Researcher: The target is a peptidase C39-like domain-containing protein from Streptomyces, possibly just one domain of it: MIRGMVYAPFAEYARAEHGVDAEVHRDLTVGEIVELLDGGRQVIASVHYEIRRPHRPAPGRGGHLVLLTRRTAEGLLHFHNPSGIDADTRTAELPTDRFEPFFAGRGVSLP

The starting binder is a nanobody: DVQLQASGGGSVQAGGSLRLSCVASQNISTIYSMGWYRQVPGSQRERVALITGDRIYYAGSVEGRFTISRDNAKNSIYLQMNNLKPEDSAVYYCRAVKRSLYWGQGTQVTVSS

In silico complex, binder last:
Amino acid sequence: MIRGMVYAPFAEYARAEHGVDAEVHRDLTVGEIVELLDGGRQVIASVHYEIRRPHRPAPGRGGHLVLLTRRTAEGLLHFHNPSGIDADTRTAELPTDRFEPFFAGRGVSLP
Amino acid sequence: DVQLQASGGGSVQAGGSLRLSCVASQNISTIYSMGWYRQVPGSQRERVALITGDRIYYAGSVEGRFTISRDNAKNSIYLQMNNLKPEDSAVYYCRAVKRSLYWGQGTQVTVSS
Repeated sequence: MIRGMVYAPFAEYARAEHGVDAEVHRDLTVGEIVELLDGGRQVIASVHYEIRRPHRPAPGRGGHLVLLTRRTAEGLLHFHNPSGIDADTRTAELPTDRFEPFFAGRGVSLP
Repeated sequence: DVQLQASGGGSVQAGGSLRLSCVASQNISTIYSMGWYRQVPGSQRERVALITGDRIYYAGSVEGRFTISRDNAKNSIYLQMNNLKPEDSAVYYCRAVKRSLYWGQGTQVTVSS
């Protein structure tokens, strides 16, 4: 799994090679994620692996990456969980208050 | 787009005070999150103080010494910095989040012993 210390090279590569306006963030709140998603951006976010069981208490924050793609009409965060993105693709929709305990505040926003 | 203009930096002796100002190009009541970040050369920008939704956050290193505030009539946020220490020396940036993320130009704060 990709760890947070590789964010800056990825963002620079995306900007330099493909013209993608990627930005690294280190102290995002979930409310700020909502703003970015509502503005049409996507967010690669660092969350705890156990977010796959979101009804349980979060054991911690961070250590795993997910791709937040949009906010649903119901206000849920829609994201792809890349634990096996290529081999075991998963999608999830969670309320912000269920997402937040797993979220490290780190990520990359993409257009 | 939100344009931000930060000012109020300068040089001060340890124990002194400064007040930073950030003027936004839009009505700040429509901006979800506004705050102050700082950066020393060779480091990443770090969050110092933030107004986000109905909440205010401070970095532990500045809590009790710095106060963030907003003035909707002047489309501005402020950072009152008291009991300044040499380790507070940095370039301070204003940031806003409204559907995208926007940075102002930095203002230098230098605290000498």

Where do they meet?

Modeller: On a largely acidic target patch running from Glu23 to Arg41, covering a strand, a loop and a helix. Numbering is sequential along each chain, with no antibody scheme. The binder's CDR1 and CDR3 lie against the helix, while its framework residues Gln44, Arg47 and Trp103 reach the target's Arg26, Asp27 and Glu23, respectively. All structures and binding outcomes here are computed, with no affinity measurements behind them.

Researcher: With the starting sequence as the working design, what does Y32N+S33D do in CDR1?

Modeller: It is predicted to bind far worse, and no reliable pose emerges. The binder's Tyr32 rests on the target's Gly31, Glu32 and Glu35, and its Ser33 hydrogen-bonds to Glu32. Asparagine offers less surface, and aspartate would put a negative charge beside that glutamate. Either could be responsible.

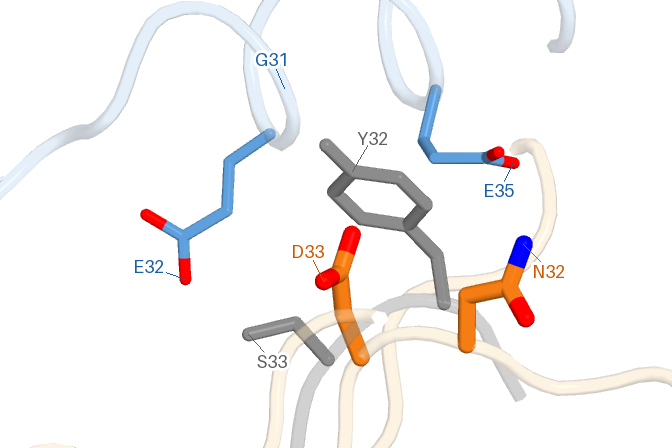
Y32N+S33D near target Gly31, Glu32 and Glu35, with old side chains gray, new ones orange and target residues blue. Dashes in these pictures mark polar contacts in a single prediction; only those that persist from model to model count as bonds in the text.

Researcher: And R99G+L101I, in CDR3?

Modeller: The modelled interface deteriorates. Gly99 keeps the backbone hydrogen bond to the target's Glu35, but loses arginine's bond to the Asp38 backbone and its contact with Gly39. Ile101 touches target His25 as leucine does. The binder's Gln44 gains a bond to Arg26, while Trp103 loses its bond to Glu23. Removing the arginine's reach is a plausible cost.

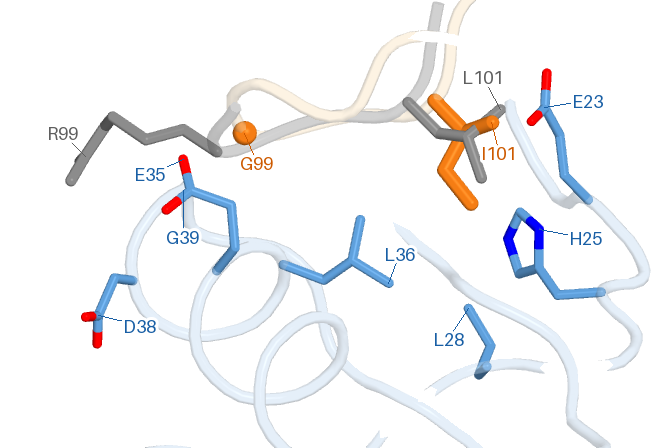
R99G+L101I with target His25, Glu35, Asp38 and Gly39.

Researcher: How does R95K+S100N fare?

Modeller: It is predicted to be neutral, so the working design stands. In CDR3, Lys95 preserves arginine's salt bridge to the target's Glu32, suggesting that either positive side chain can serve. Asn100, like serine, only grazes target Leu36 and Arg41. The binder's Gln44 again bonds to Arg26.

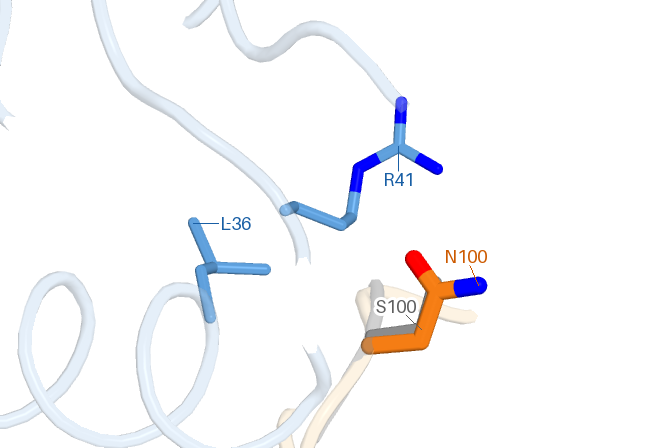
S100N beside target Leu36 and Arg41.

Researcher: What about V97I+L101I?

Modeller: This pair is expected to enhance affinity and becomes the working design. Ile97 in CDR3 keeps valine's contacts with the target's Glu32 and Glu35 and adds Leu36. Ile101 extends from His25 alone to Glu23, Leu36 and Arg41 as well. Both isoleucines meet the hydrophobic Leu36, which may explain the gain, though neither edit is tested alone.

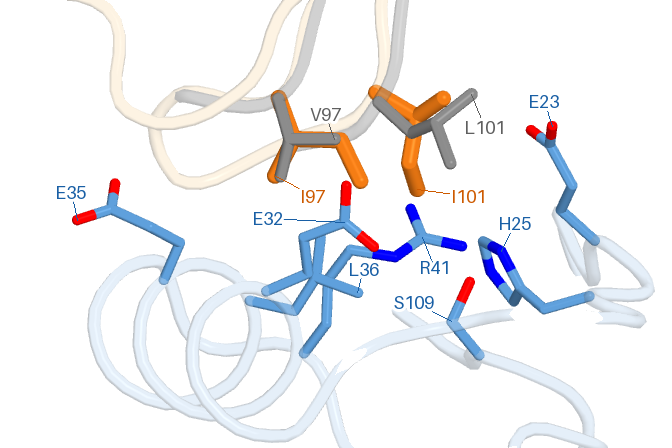
V97I+L101I with target Glu23, His25, Glu32, Glu35, Leu36 and Arg41.

Researcher: What happens with I97T+I101L?

Modeller: That is expected to hurt. Thr97 gains a hydrogen bond to the target's Glu32 but loses Leu36. Leu101 holds His25 and Leu36 while giving up Glu23 and Arg41. The new polar contact apparently fails to repay the lost packing, and both isoleucines stay.

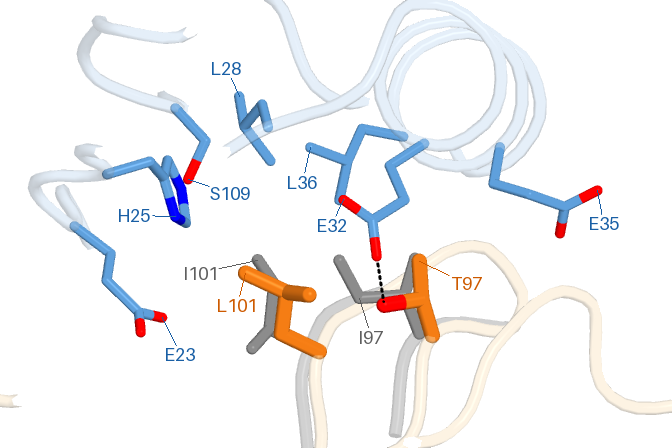
I97T+I101L with target Glu23, His25, Glu32 and Leu36.

Researcher: And T52E+S100N?

Modeller: The modelled interface improves, and both edits join the working design. In CDR2, Thr52 only brushes the target's Thr29 and Glu32, whereas the longer Glu52 lies against Thr29 and hydrogen-bonds to it. Asn100 now bonds to target Arg41, which Ile101 stops contacting. The two bonds may outweigh the like charges of binder Glu52 and target Glu32. Asn100 makes no such bond in the R95K+S100N round, so its role seems to depend on its surroundings.

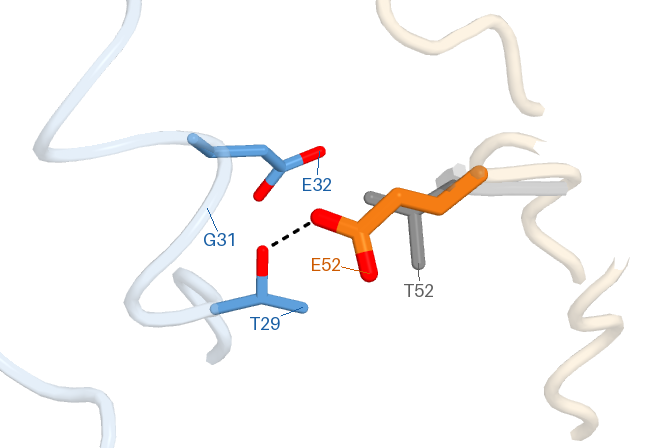
T52E beside target Thr29, Gly31 and Glu32.

Researcher: What does E52M+I97K do?

Modeller: It is expected to reduce affinity sharply, leaving no dependable pose. Methionine cannot reproduce glutamate's hydrogen bond to the target's Thr29. Lysine might seem suited to the acidic helix, but it puts a charge where Ile97 meets target Leu36. These explanations rest on the old contacts alone.

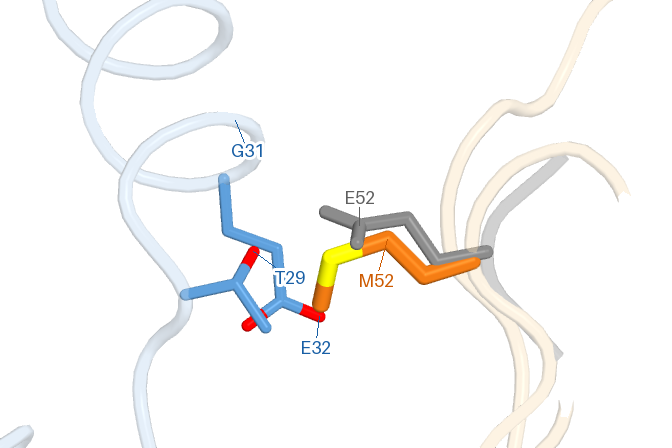
E52M overlaid on the earlier pose, near target Thr29, Gly31 and Glu32.

Researcher: How about K98L+R99V, in CDR3?

Modeller: The variant is predicted to bind much worse, and it docks differently. Lys98 has only a glancing contact with the target's Glu35, but Arg99 engages Glu35, Asp38 and Gly39. In the new pose, Leu98 skims target Arg71 and Val99 bonds to it through its backbone. Losing two positive charges near an acidic helix may dislodge the loop.

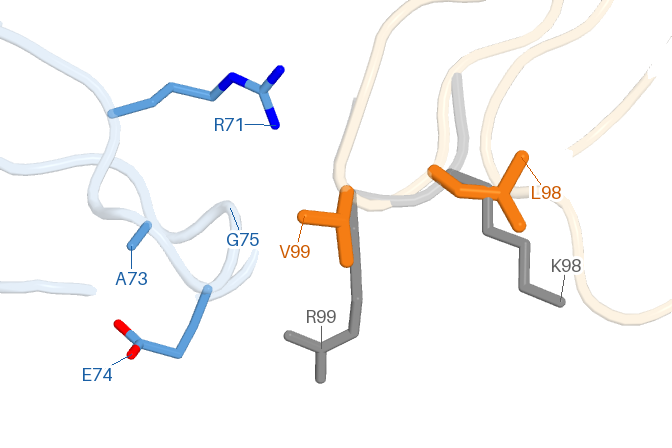
K98L+R99V with the old binder overlaid on the new pose, near target Arg71, Ala73, Glu74 and Gly75.

Researcher: And S33T+R95V?

Modeller: It is predicted to be strongly deleterious, with no trustworthy placement of the binder. Both original residues hold the target's Glu32. Threonine keeps a hydroxyl but adds bulk, and valine cannot form a salt bridge. The missing charge is the likelier cause, although the pair cannot establish that.

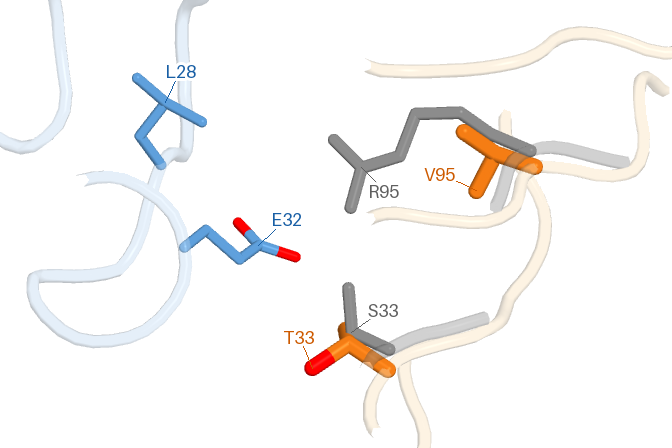
S33T+R95V overlaid on the earlier pose, with target Leu28 and Glu32.

Researcher: What comes of T30R+N100R?

Modeller: The modelled interface deteriorates badly. Position 30 in CDR1 makes no consistent target contact with either side chain. At 100, the hydrogen bond to the target's Arg41 gives way to two positive charges close together. Repulsion is a reasonable inference, since this edge of the acidic patch is basic.

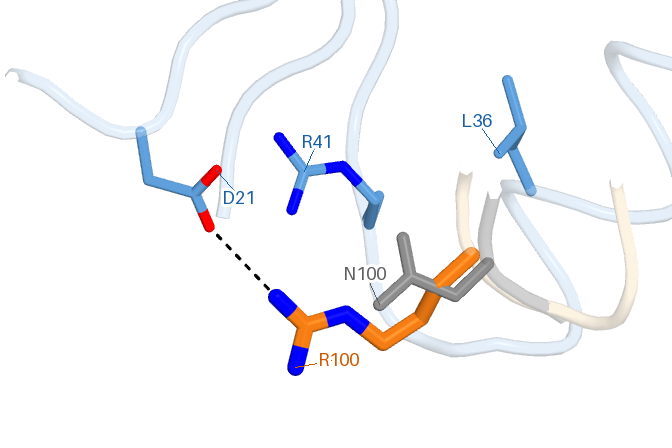
N100R near target Asp21, Leu36 and Arg41.

Researcher: What about Y32Q+L50K?

Modeller: Predicted binding is about the same, so neither edit is kept. Gln32 covers the same target residues as tyrosine. In CDR2, Leu50 hardly reaches the target, while Lys50 forms salt bridges to Asp27 and Glu32 and bonds to the Asp27 backbone. The binder's Tyr37 also gains a bond to Asp27. However, its Arg47 loses the Asp27 backbone bond, Tyr57 leaves target Thr29, and Ile97 leaves Glu35. The gains and losses seem to cancel.

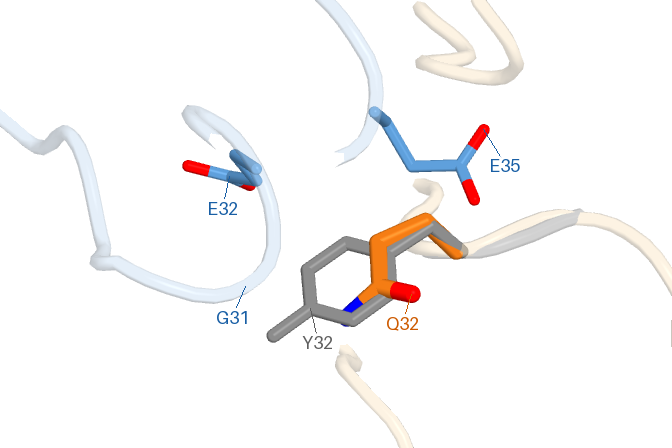
Y32Q with the old binder overlaid on the new pose, beside target Gly31, Glu32 and Glu35.

Researcher: And Y32N+R95S?

Modeller: That is expected to hurt severely, and the binder finds no convincing pose. Serine removes the salt bridge to the target's Glu32, while asparagine shrinks the side chain covering Gly31, Glu32 and Glu35. Since glutamine is tolerated at 32 alongside Lys50, an aromatic ring may be dispensable, though length could matter.

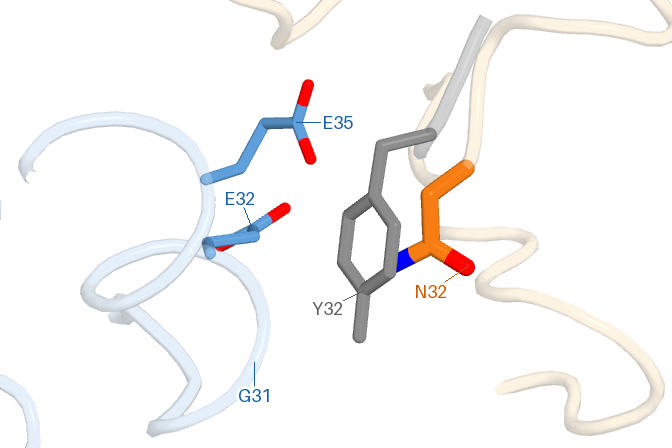
Y32N overlaid on the earlier pose, beside target Gly31, Glu32 and Glu35.

Researcher: How does S33R+L50F turn out?

Modeller: It is predicted to bind far worse, without a credible pose. Arginine would complement the target's Glu32 in charge, but little Ser33 already reaches that residue, and Leu50 lies close to it too. Two bulkier side chains may crowd this spot.

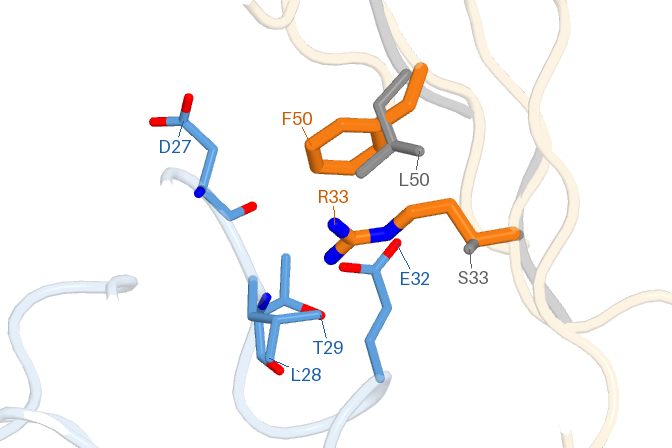
S33R+L50F overlaid on the earlier pose, with target Asp27, Leu28, Thr29 and Glu32.

Researcher: What does I97V+I101V do?

Modeller: It is predicted to be neutral, and the isoleucines remain. Val97 loses the target's Leu36, and Val101 keeps only His25. The binder's Tyr57 and Trp103 lose packing against Thr29 and Glu23, while Asn100 gains some against Arg41. The contacts don't explain why this costs so little, and it cautions against treating Leu36 contact as essential.

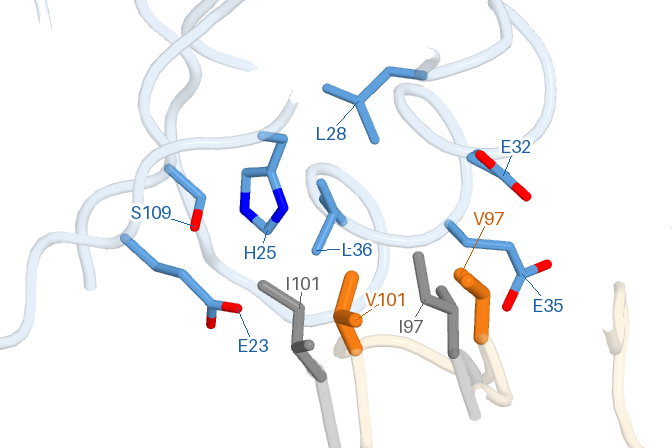
I97V+I101V with target Glu23, His25, Glu32, Glu35 and Leu36.

Researcher: And S33K+N100V?

Modeller: A large drop in affinity is expected, and the pose is left uncertain. Valine cannot make asparagine's side-chain hydrogen bond to the target's Arg41. Lysine replaces the serine bonded to target Glu32 and, like arginine, may be too long for the space despite its suitable charge.

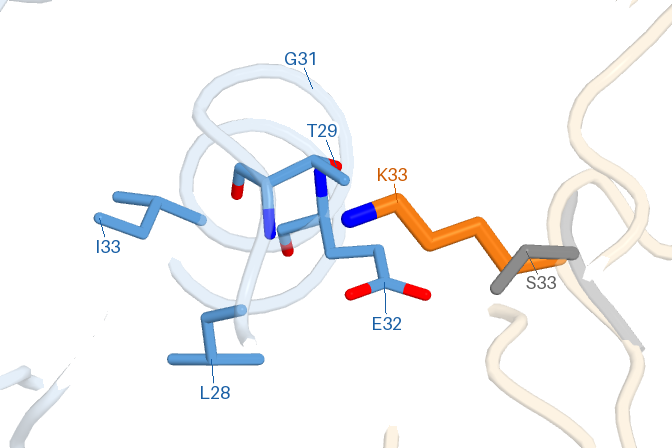
S33K overlaid on the earlier pose, near target Thr29, Gly31 and Glu32.

Researcher: What about R95A+K98S?

Modeller: This pair is predicted to be highly deleterious, with no well-defined pose. Alanine removes the salt bridge to the target's Glu32, and serine removes a positive charge near Glu35. Because Lys98 makes so little contact, position 95 is the stronger suspect, which fits the valine and serine variants there.

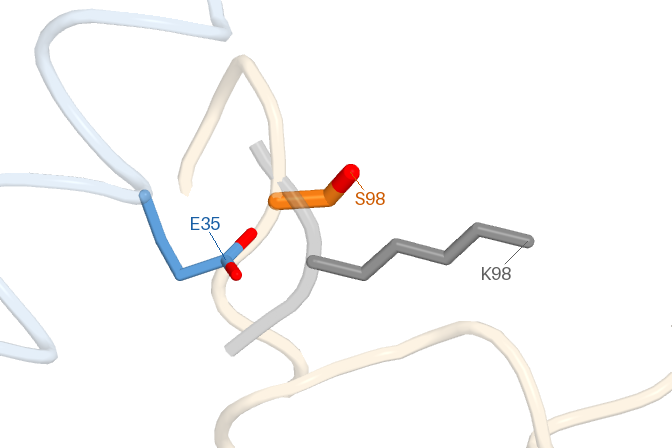
K98S beside target Glu35.

Researcher: How does E52I+N100S fare?

Modeller: It is expected to reduce affinity greatly. Ile52 lies against the target's Thr29 and Glu32 but lacks the hydrogen bond, and Ser100 no longer bonds to Arg41. The binder's Tyr57 loses Thr29, while Ile101 regains Arg41. Relieving the like-charge pairing at 52 apparently does not compensate for the lost bonds.

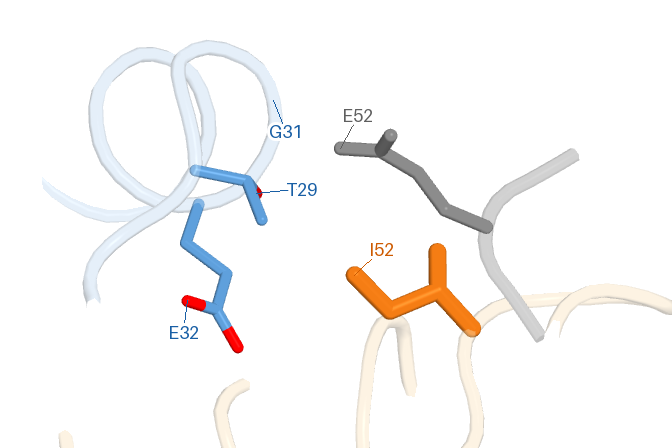
E52I beside target Thr29, Gly31 and Glu32.

Researcher: Which design comes out best overall?

Modeller: The working design, carrying T52E+V97I+S100N+L101I. It is predicted to bind far better than the start, with a confidently modelled interface.

Its sequence is: DVQLQASGGGSVQAGGSLRLSCVASQNISTIYSMGWYRQVPGSQRERVALIEGDRIYYAGSVEGRFTISRDNAKNSIYLQMNNLKPEDSAVYYCRAIKRNIYWGQGTQVTVSS

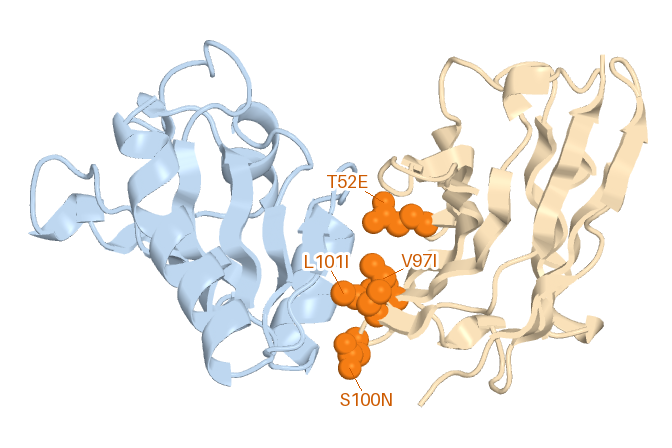
The whole final complex, with the target pale blue, the binder pale orange and side chains that differ from the start as orange spheres.

Researcher: So what does this target want from a binder?

Modeller: The predictions favor holding the target's Glu32 with a positive side chain at binder position 95, arginine or apparently lysine, and a small serine at 33. They favor Tyr32 against the helix, with glutamine tolerated alongside Lys50, and Arg99 reaching the Asp38 backbone. Binder positions 97 and 101 suit branched hydrophobic residues, with isoleucines covering target Leu36 and His25, though valines do about as well once Glu52 and Asn100 are present. Those two polar residues supply hydrogen bonds to target Thr29 and Arg41. The framework's Gln44, Arg47 and Trp103 complete the interface.

The predictions argue against removing the charge at 95, enlarging or charging 33, shortening 99, putting lysine at 97 or arginine at 100, and making 52 hydrophobic. Every edit comes in a pair, so these individual preferences are inferences. Overall, the modelled site favors positive charge only where it fits, combined with hydrophobic packing and well-placed hydrogen bonds.